Minibinder mutations against FliW

The target was flagellar assembly factor FliW from Desulfosporosinus.

Target sequence: MNNNVYYFAQGLPGFEDLRRFRLVEEEGVPFARLISVEEERIGFILIRPALLFPDYGVEVDDKSAETLKLNPAANEAGSANTNLDEKQNINVDIWAIVTMNKEDFAQNTVNLRAPILLNNIHKVGIQLILMDEKYLTKQPLIKDKSFSQEQEGAVG

Starting binder: MKEEIFEINGLKVTLKEYGNLLFIFLSEEDDPDIPLLIIAKDEEERDEKKEELKKFLEELKKSDLTPDEVKKEIIKFSKENRYPKYQR

This is the structural model for those sequences.
Amino acid sequence: MNNNVYYFAQGLPGFEDLRRFRLVEEEGVPFARLISVEEERIGFILIRPALLFPDYGVEVDDKSAETLKLNPAANEAGSANTNLDEKQNINVDIWAIVTMNKEDFAQNTVNLRAPILLNNIHKVGIQLILMDEKYLTKQPLIKDKSFSQEQEGAVG
Amino acid sequence: MKEEIFEINGLKVTLKEYGNLLFIFLSEEDDPDIPLLIIAKDEEERDEKKEELKKFLEELKKSDLTPDEVKKEIIKFSKENRYPKYQR
């Protein structure tokens, strides 16, 4: 029963030898888990970043799009830039890793800089590292700045 | 960080407020919590949704539902109330 197992041809950063991950979801639950098939102790908690940041999207370069099988270029069609920050590809889910701190709930963060992209049809995945520094690796779950006299956004 | 704890037919339900967010944690005995989330536009809407949820929990407590069935009803409530209500 491997219909929820995704192949990561490049692994994940820091876990490059782990290539198969099982996505565990429950209907109506906004968090998922991504668990290595090879080493079940290795796993990540995921959220769909658009749940908290509705305008979140990513640009996928041609090589990453090919790895994700987003176009027929793997079948010799030309490659195309794929822009996922608009609703242009419904077969690819965007996920972000959440760091949970059970003792200090305000320190729970989501990694918006390194999203995980999953192709639901072809069951492949990648983790991208976004170059724009506005994306934080430790984005607080609430976009509010630390409360202070500052008037503009405290998180870039 | 206001926390409220309920027990509904054997299911432990913990509500935590965090800004405009309402977190709901469902647990049975020693099982890991199942986290749920309701996102409001502000703390006033968060409080309104929390009171609606608490009324719903009281109705579930009067039922013969199993802990598993209570869990499914609360997950459904959370999903149906996940986002701020903008209809027009």

All structures and binding outcomes here were computed, not measured.

Round 1. P35T weakened predicted binding relative to the starting design, the initial reference. Binder Pro35, in strand 4, lay against target Phe31, and threonine did too, so the contacts did not explain the loss.

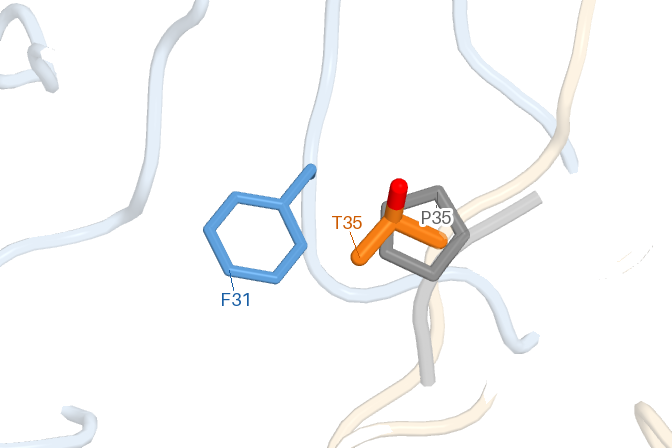
P35T beside target Phe31, with the old side chain in gray, the new one in orange and target residues in blue. Only one of the repeated predictions is pictured each time, with dashes for its possible hydrogen bonds; the discussion ignores those that don't recur across predictions.

Round 2. K16I + K79A came out ahead in the prediction and became the reference. In binder strand 2, Lys16 had made no steady contact, whereas Ile16 packed against target Lys102 and Phe105. In helix 2, Ala79 gave up the lysine's salt bridge to target Glu27 and only grazed Gly28. The added nonpolar packing may have outweighed that loss, though neither mutation was tested alone.

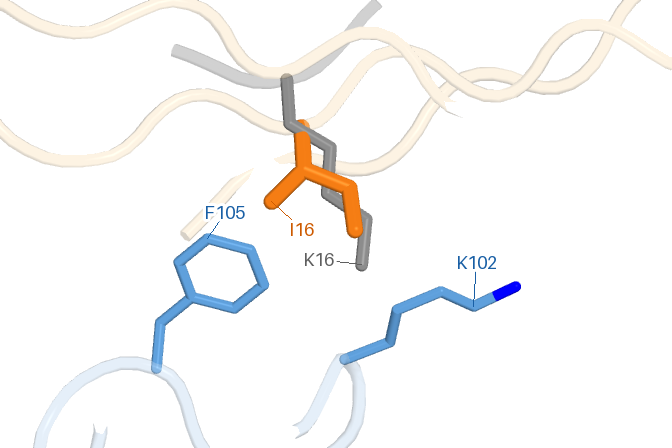
K16I with target Lys102 and Phe105.

Round 3. Y18A left predicted binding about the same, and the reference stayed. Binder Tyr18, in strand 2, had hydrogen-bonded to the backbone of target Phe105 and packed against Phe105 and Ile142. Alanine kept only the Phe105 packing. Other contacts were lost too, but new ones, including binder Ile34 against target Phe31 and Arg33, perhaps compensated.

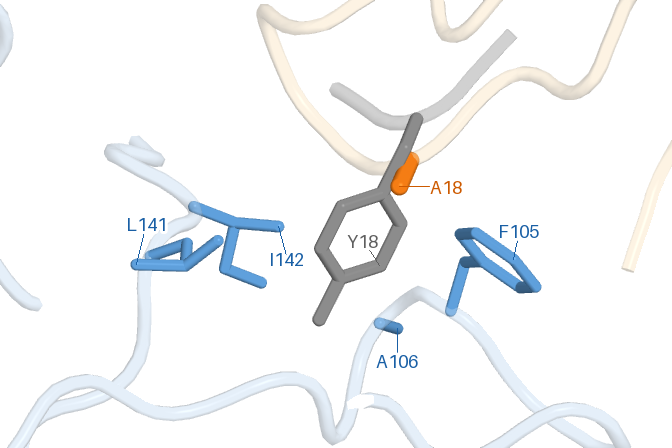
Y18A with target Phe105, Ala106, Leu141 and Ile142.

Round 4. With I16W + N20L, predicted binding was much weaker. Binder Trp16 touched the same target residues as isoleucine, Lys102 and Phe105, while loop residue Leu20 only brushed target Ile142 and Ser148. The larger ring may have fitted poorly, but the contacts showed no clear cause.

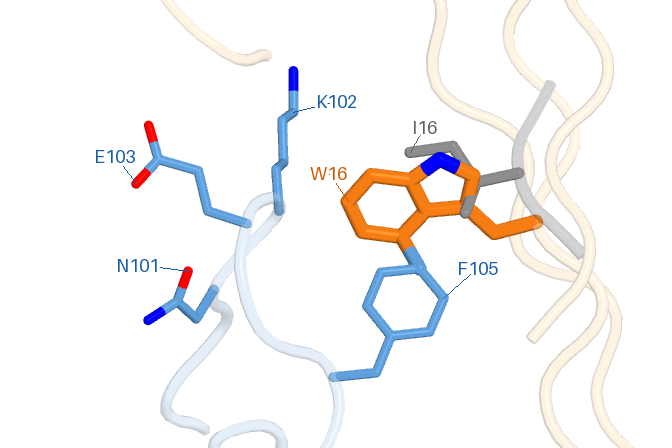
I16W with target Asn101, Lys102, Glu103 and Phe105.

Round 5. M1L + L37F fell far behind in the prediction. Binder Leu1 retained methionine's contact with target Phe105. In strand 4, Leu37 had lightly touched the target, whereas Phe37 pressed against target Pro30, Phe31, Ile47 and Leu52. Closer contact brought no benefit in this pair, possibly because the ring crowded the patch.

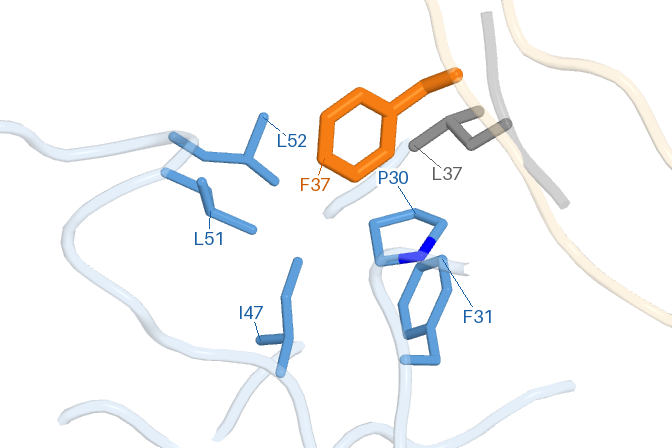
L37F with target Pro30, Phe31, Ile47, Leu51 and Leu52.

Round 6. F23K + I75L made predicted binding much weaker, and the complex could not be placed reliably. Binder Phe23, in strand 3, had rested on target Met100, Phe105 and Leu141, and Ile75, in helix 2, on target Gly28 and Val29. Burying a charge among nonpolar side chains was a plausible cause, although the change in branching at 75 could have contributed.

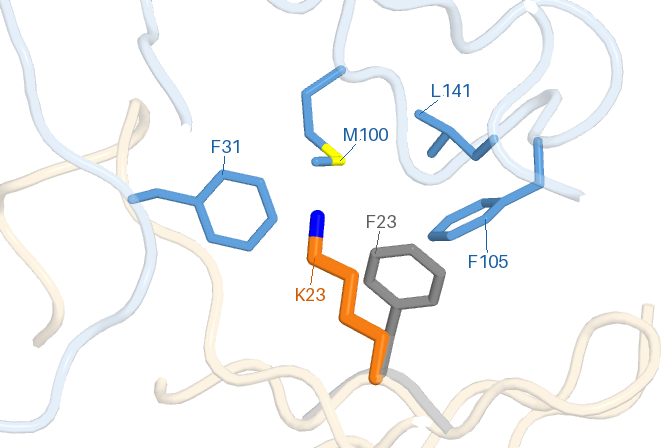
F23K laid onto the earlier design's pose, with target Phe31, Met100, Phe105 and Leu141.

Round 7. L36F + I39V came out far behind in the prediction, with no dependable binding arrangement. In binder strand 4, Leu36 had covered target Val29, and Ile39 had met target Leu51 and Leu52. Both replacements were still hydrophobic, suggesting that size and shape mattered at one or both sites.

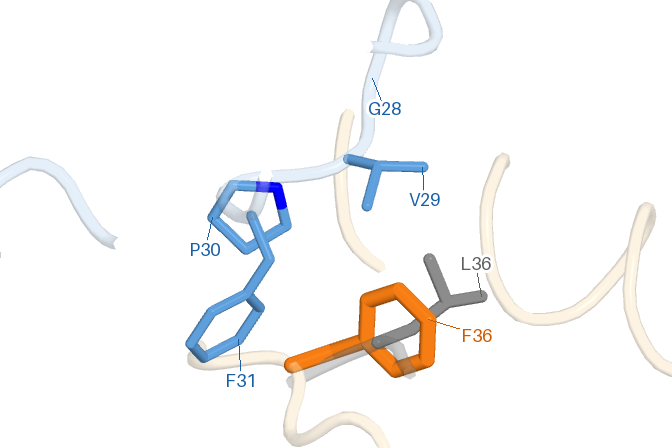
L36F with target Gly28, Val29, Pro30 and Phe31.

Round 8. Predicted binding was weaker for F25D + D33Y. Binder Phe25, in strand 3, had packed against target Met100, Lys102 and Phe105, while loop residue Asp33 formed a salt bridge to Lys102. The roles swapped: Asp25 took the salt bridge, and Tyr33 covered those three residues plus Asn101. A ring on a loop may have been a poorer support than one on the strand.

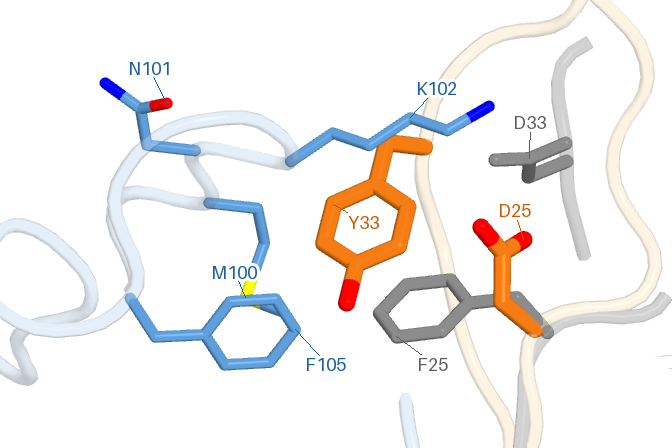
F25D + D33Y with target Met100, Asn101, Lys102 and Phe105, the old binder laid onto the new pose.

Round 9. Y18D came out behind in the prediction. The binder shifted, and its Asp18 hydrogen-bonded to the backbone of target Lys143 and Asp144, keeping contact with Ile142 but leaving Phe105. Binder Phe23 also lost target Met100 and Phe105. The new polar bonds apparently did not make up for the displaced packing.

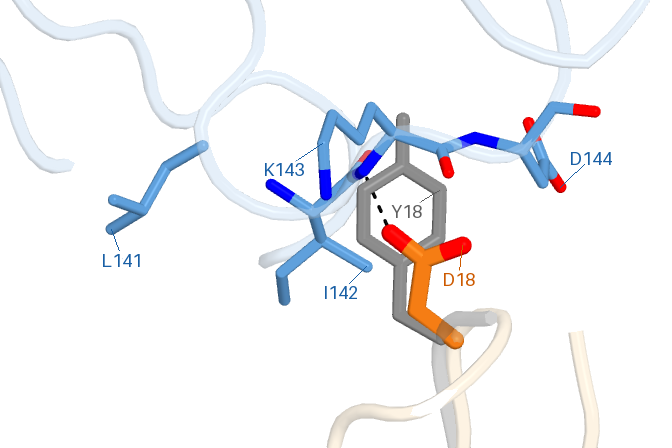
Y18D with target Leu141, Ile142, Lys143 and Asp144, the old binder laid onto the new pose.

Round 10. E3K gave weaker predicted binding. Neither side chain at this position in binder strand 1 touched the target steadily. Binder Ile34 moved from target Val29 to Phe31 and Arg33, but any effect of the charge reversal seemed indirect, and its cause remained unclear.

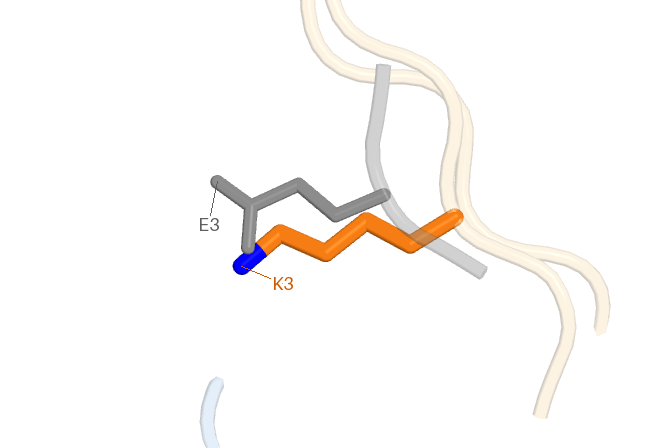
E3K, with no target residue close enough to be drawn.

Round 11. D30G strengthened predicted binding and was carried into the reference. This binder loop position had no steady target contact before or after. Removing a charge or giving the backbone more freedom might have helped nearby residues settle, but the contacts offered no explanation.

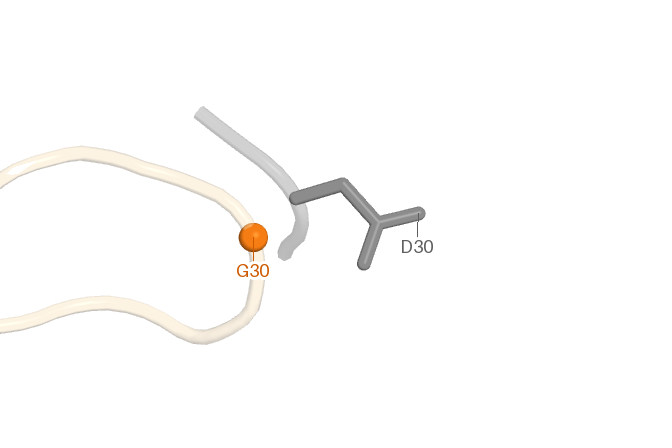
D30G, with no target residue near enough to show.

Round 12. R82L put the design far behind in the prediction and left its placement uncertain. Binder Arg82, in a loop, had hydrogen-bonded to the backbone of target Gly28 while lying against Pro30 and Leu51. Leucine has neither that reach nor a side-chain hydrogen-bond donor, which suggested that arginine's combination of polar tip and long stem anchored this edge.

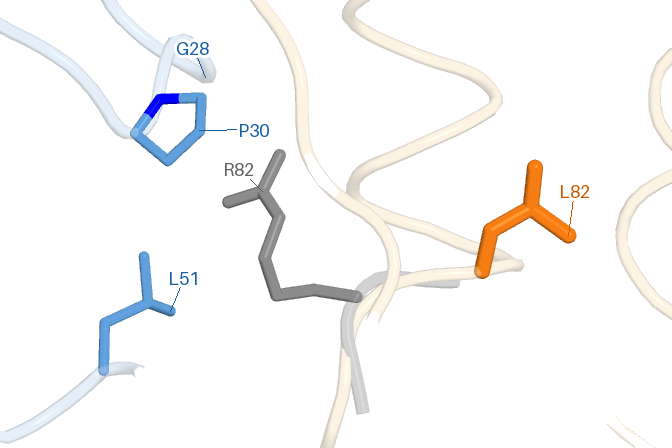
R82L laid onto the earlier design's pose, with target Gly28, Pro30 and Leu51.

Round 13. For Y18A + F23W, predicted binding was much weaker. The binder shifted, and its Ala18 lost target Phe105 and Ala106, only skimming Ile142, Lys143 and Asp144. Binder Trp23 left target Met100 and Phe105 for Phe31, Leu52 and Ile142, retaining Leu141. Since Y18A alone had been neutral on an earlier reference, tryptophan or the combination was the likelier cause.

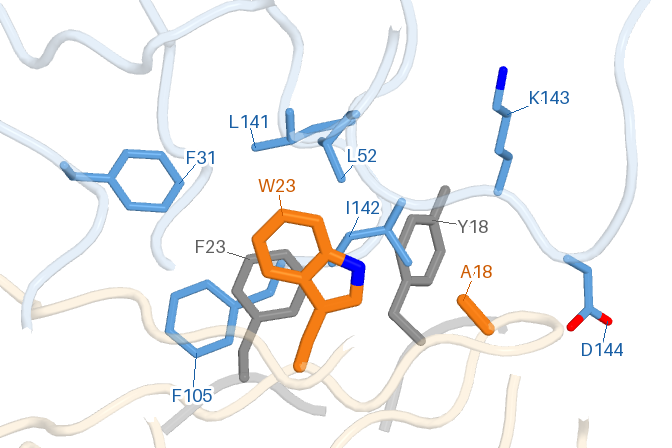
Y18A + F23W with target Phe31, Leu52, Phe105, Leu141, Ile142, Lys143 and Asp144.

Round 14. F23W + K50L came out behind in the prediction. Binder Trp23 kept target Met100 and Phe105 but traded Leu141 for Phe31, and binder Leu21 lost target Leu52. Position 50, in binder helix 1, made no steady contact either way. The larger ring may have disturbed neighboring packing, though an indirect effect of K50L remained possible.

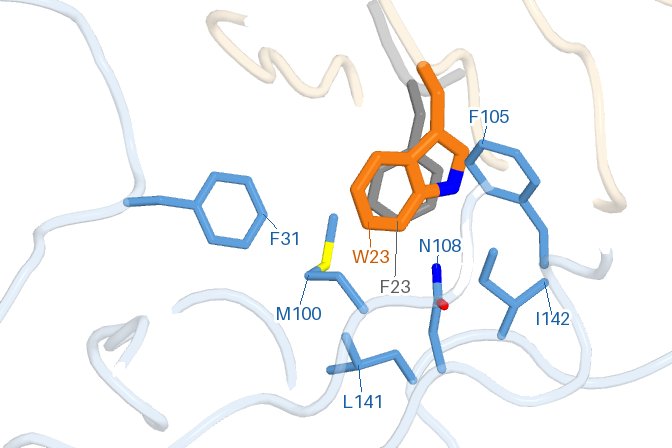
F23W with target Phe31, Met100, Phe105, Asn108, Leu141 and Ile142.

Round 15. L21R + F23W sharply weakened predicted binding. Binder Leu21, in strand 3, had packed against target Leu52 and Ile142. Arginine stayed on Leu52 and hydrogen-bonded to its backbone, but lost Ile142. Binder Trp23 and Tyr18 both came away from target Phe105. A charge beside a bulky ring probably suited this nonpolar surface poorly.

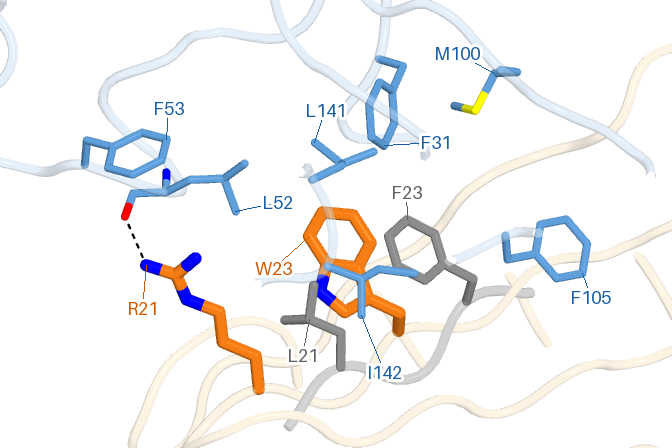
L21R + F23W with target Phe31, Leu52, Phe53, Met100, Phe105, Leu141 and Ile142.

Round 16. Y18I finished far behind in the prediction. Binder Ile18 kept target Phe105 and Ile142 but lost Ala106. That small change hardly accounted for the drop, especially as alanine had been tolerated earlier. The branched side chain may have fitted awkwardly.

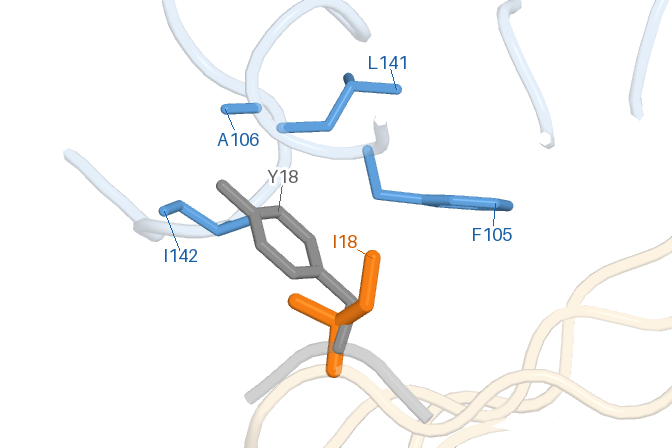
Y18I with target Phe105, Ala106, Leu141 and Ile142.

Round 17. Predicted binding was much weaker with P32I + P35V, and no reliable complex emerged. Binder Pro32, in a loop, had made no steady contact, while Pro35 had rested on target Phe31. Together with round 1, this suggested that proline's backbone constraint helped position strand 4, though Pro32's share was unknown.

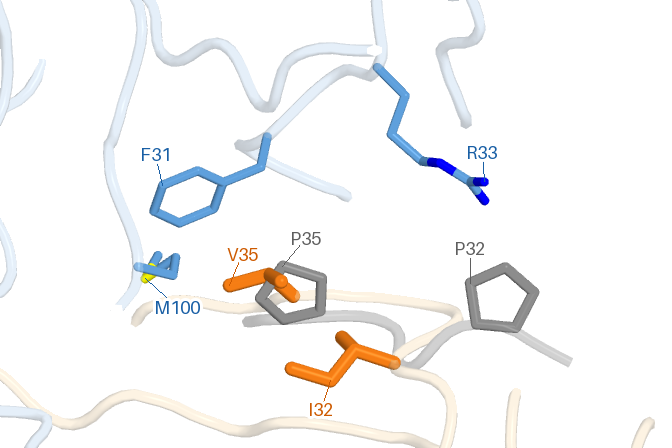
P32I + P35V with target Phe31, Arg33 and Met100.

Round 18. F23P + K61S came out ahead in the prediction and became the reference. Binder Pro23 kept only target Phe105, giving up Met100 and Leu141. However, binder Leu21 gained target Leu141, and binder Ser27 hydrogen-bonded to target Lys102, although binder Lys12 also came near that like charge. Position 61, in helix 1, had no steady contact before or after. A compact residue at 23 may have let its neighbors settle closer, but the two mutations were not separated.

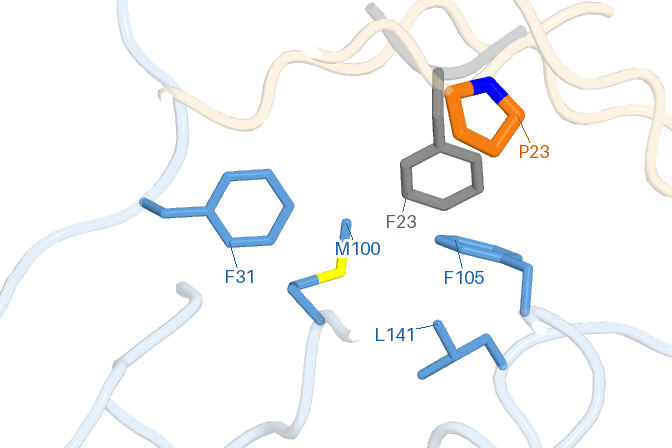
F23P with target Phe31, Met100, Phe105 and Leu141.

The best design carried K16I + F23P + D30G + K61S + K79A. Its predicted binding was much stronger than that of the start, and its interface was modelled with confidence.

Final binder: MKEEIFEINGLKVTLIEYGNLLPIFLSEEGDPDIPLLIIAKDEEERDEKKEELKKFLEELSKSDLTPDEVKKEIIKFSAENRYPKYQR

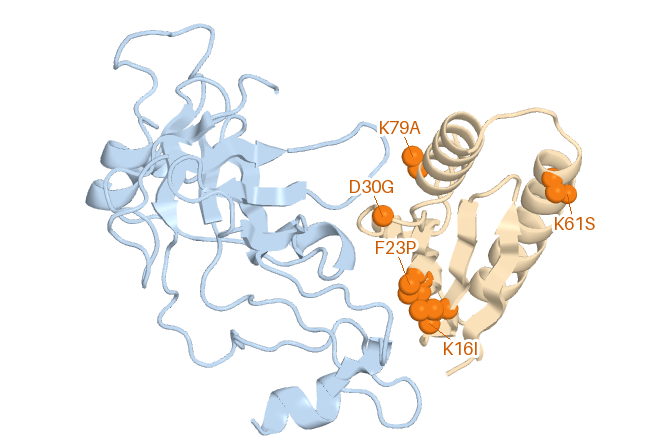
The whole final complex, with the target in pale blue, the binder in pale orange and side chains differing from the start as orange spheres.

The predictions favored well-fitted nonpolar packing over two target regions. Around target Phe105, Met100, Leu141 and Ile142, they favored binder isoleucine at 16, tyrosine at 18, leucine at 21 and phenylalanine at 25, with Met1 alongside. Position 23 did best with compact proline, in combination with K61S. Target Lys102 offered a polar edge for binder Asp33 and Ser27.

Across target Gly28 to Phe31, Leu51 and Leu52, the favored design used aliphatic binder residues at 34, 36, 37, 39 and 75, proline at 35, and Tyr83 against target Leu51. Binder Arg82, with its bond to the target backbone, appeared especially important, whereas the salt bridge from binder Lys79 could be given up alongside K16I. Glycine was preferred to aspartate at binder position 30, despite making no steady contact.

The predictions argued against larger aromatic rings at binder positions 16, 23, 36 and 37, and against charges at 21, 23 and 25, although all of these were tested with a second mutation. Single mutations gave firmer grounds to avoid aspartate or isoleucine at 18, lysine at 3, threonine at 35 and leucine at 82.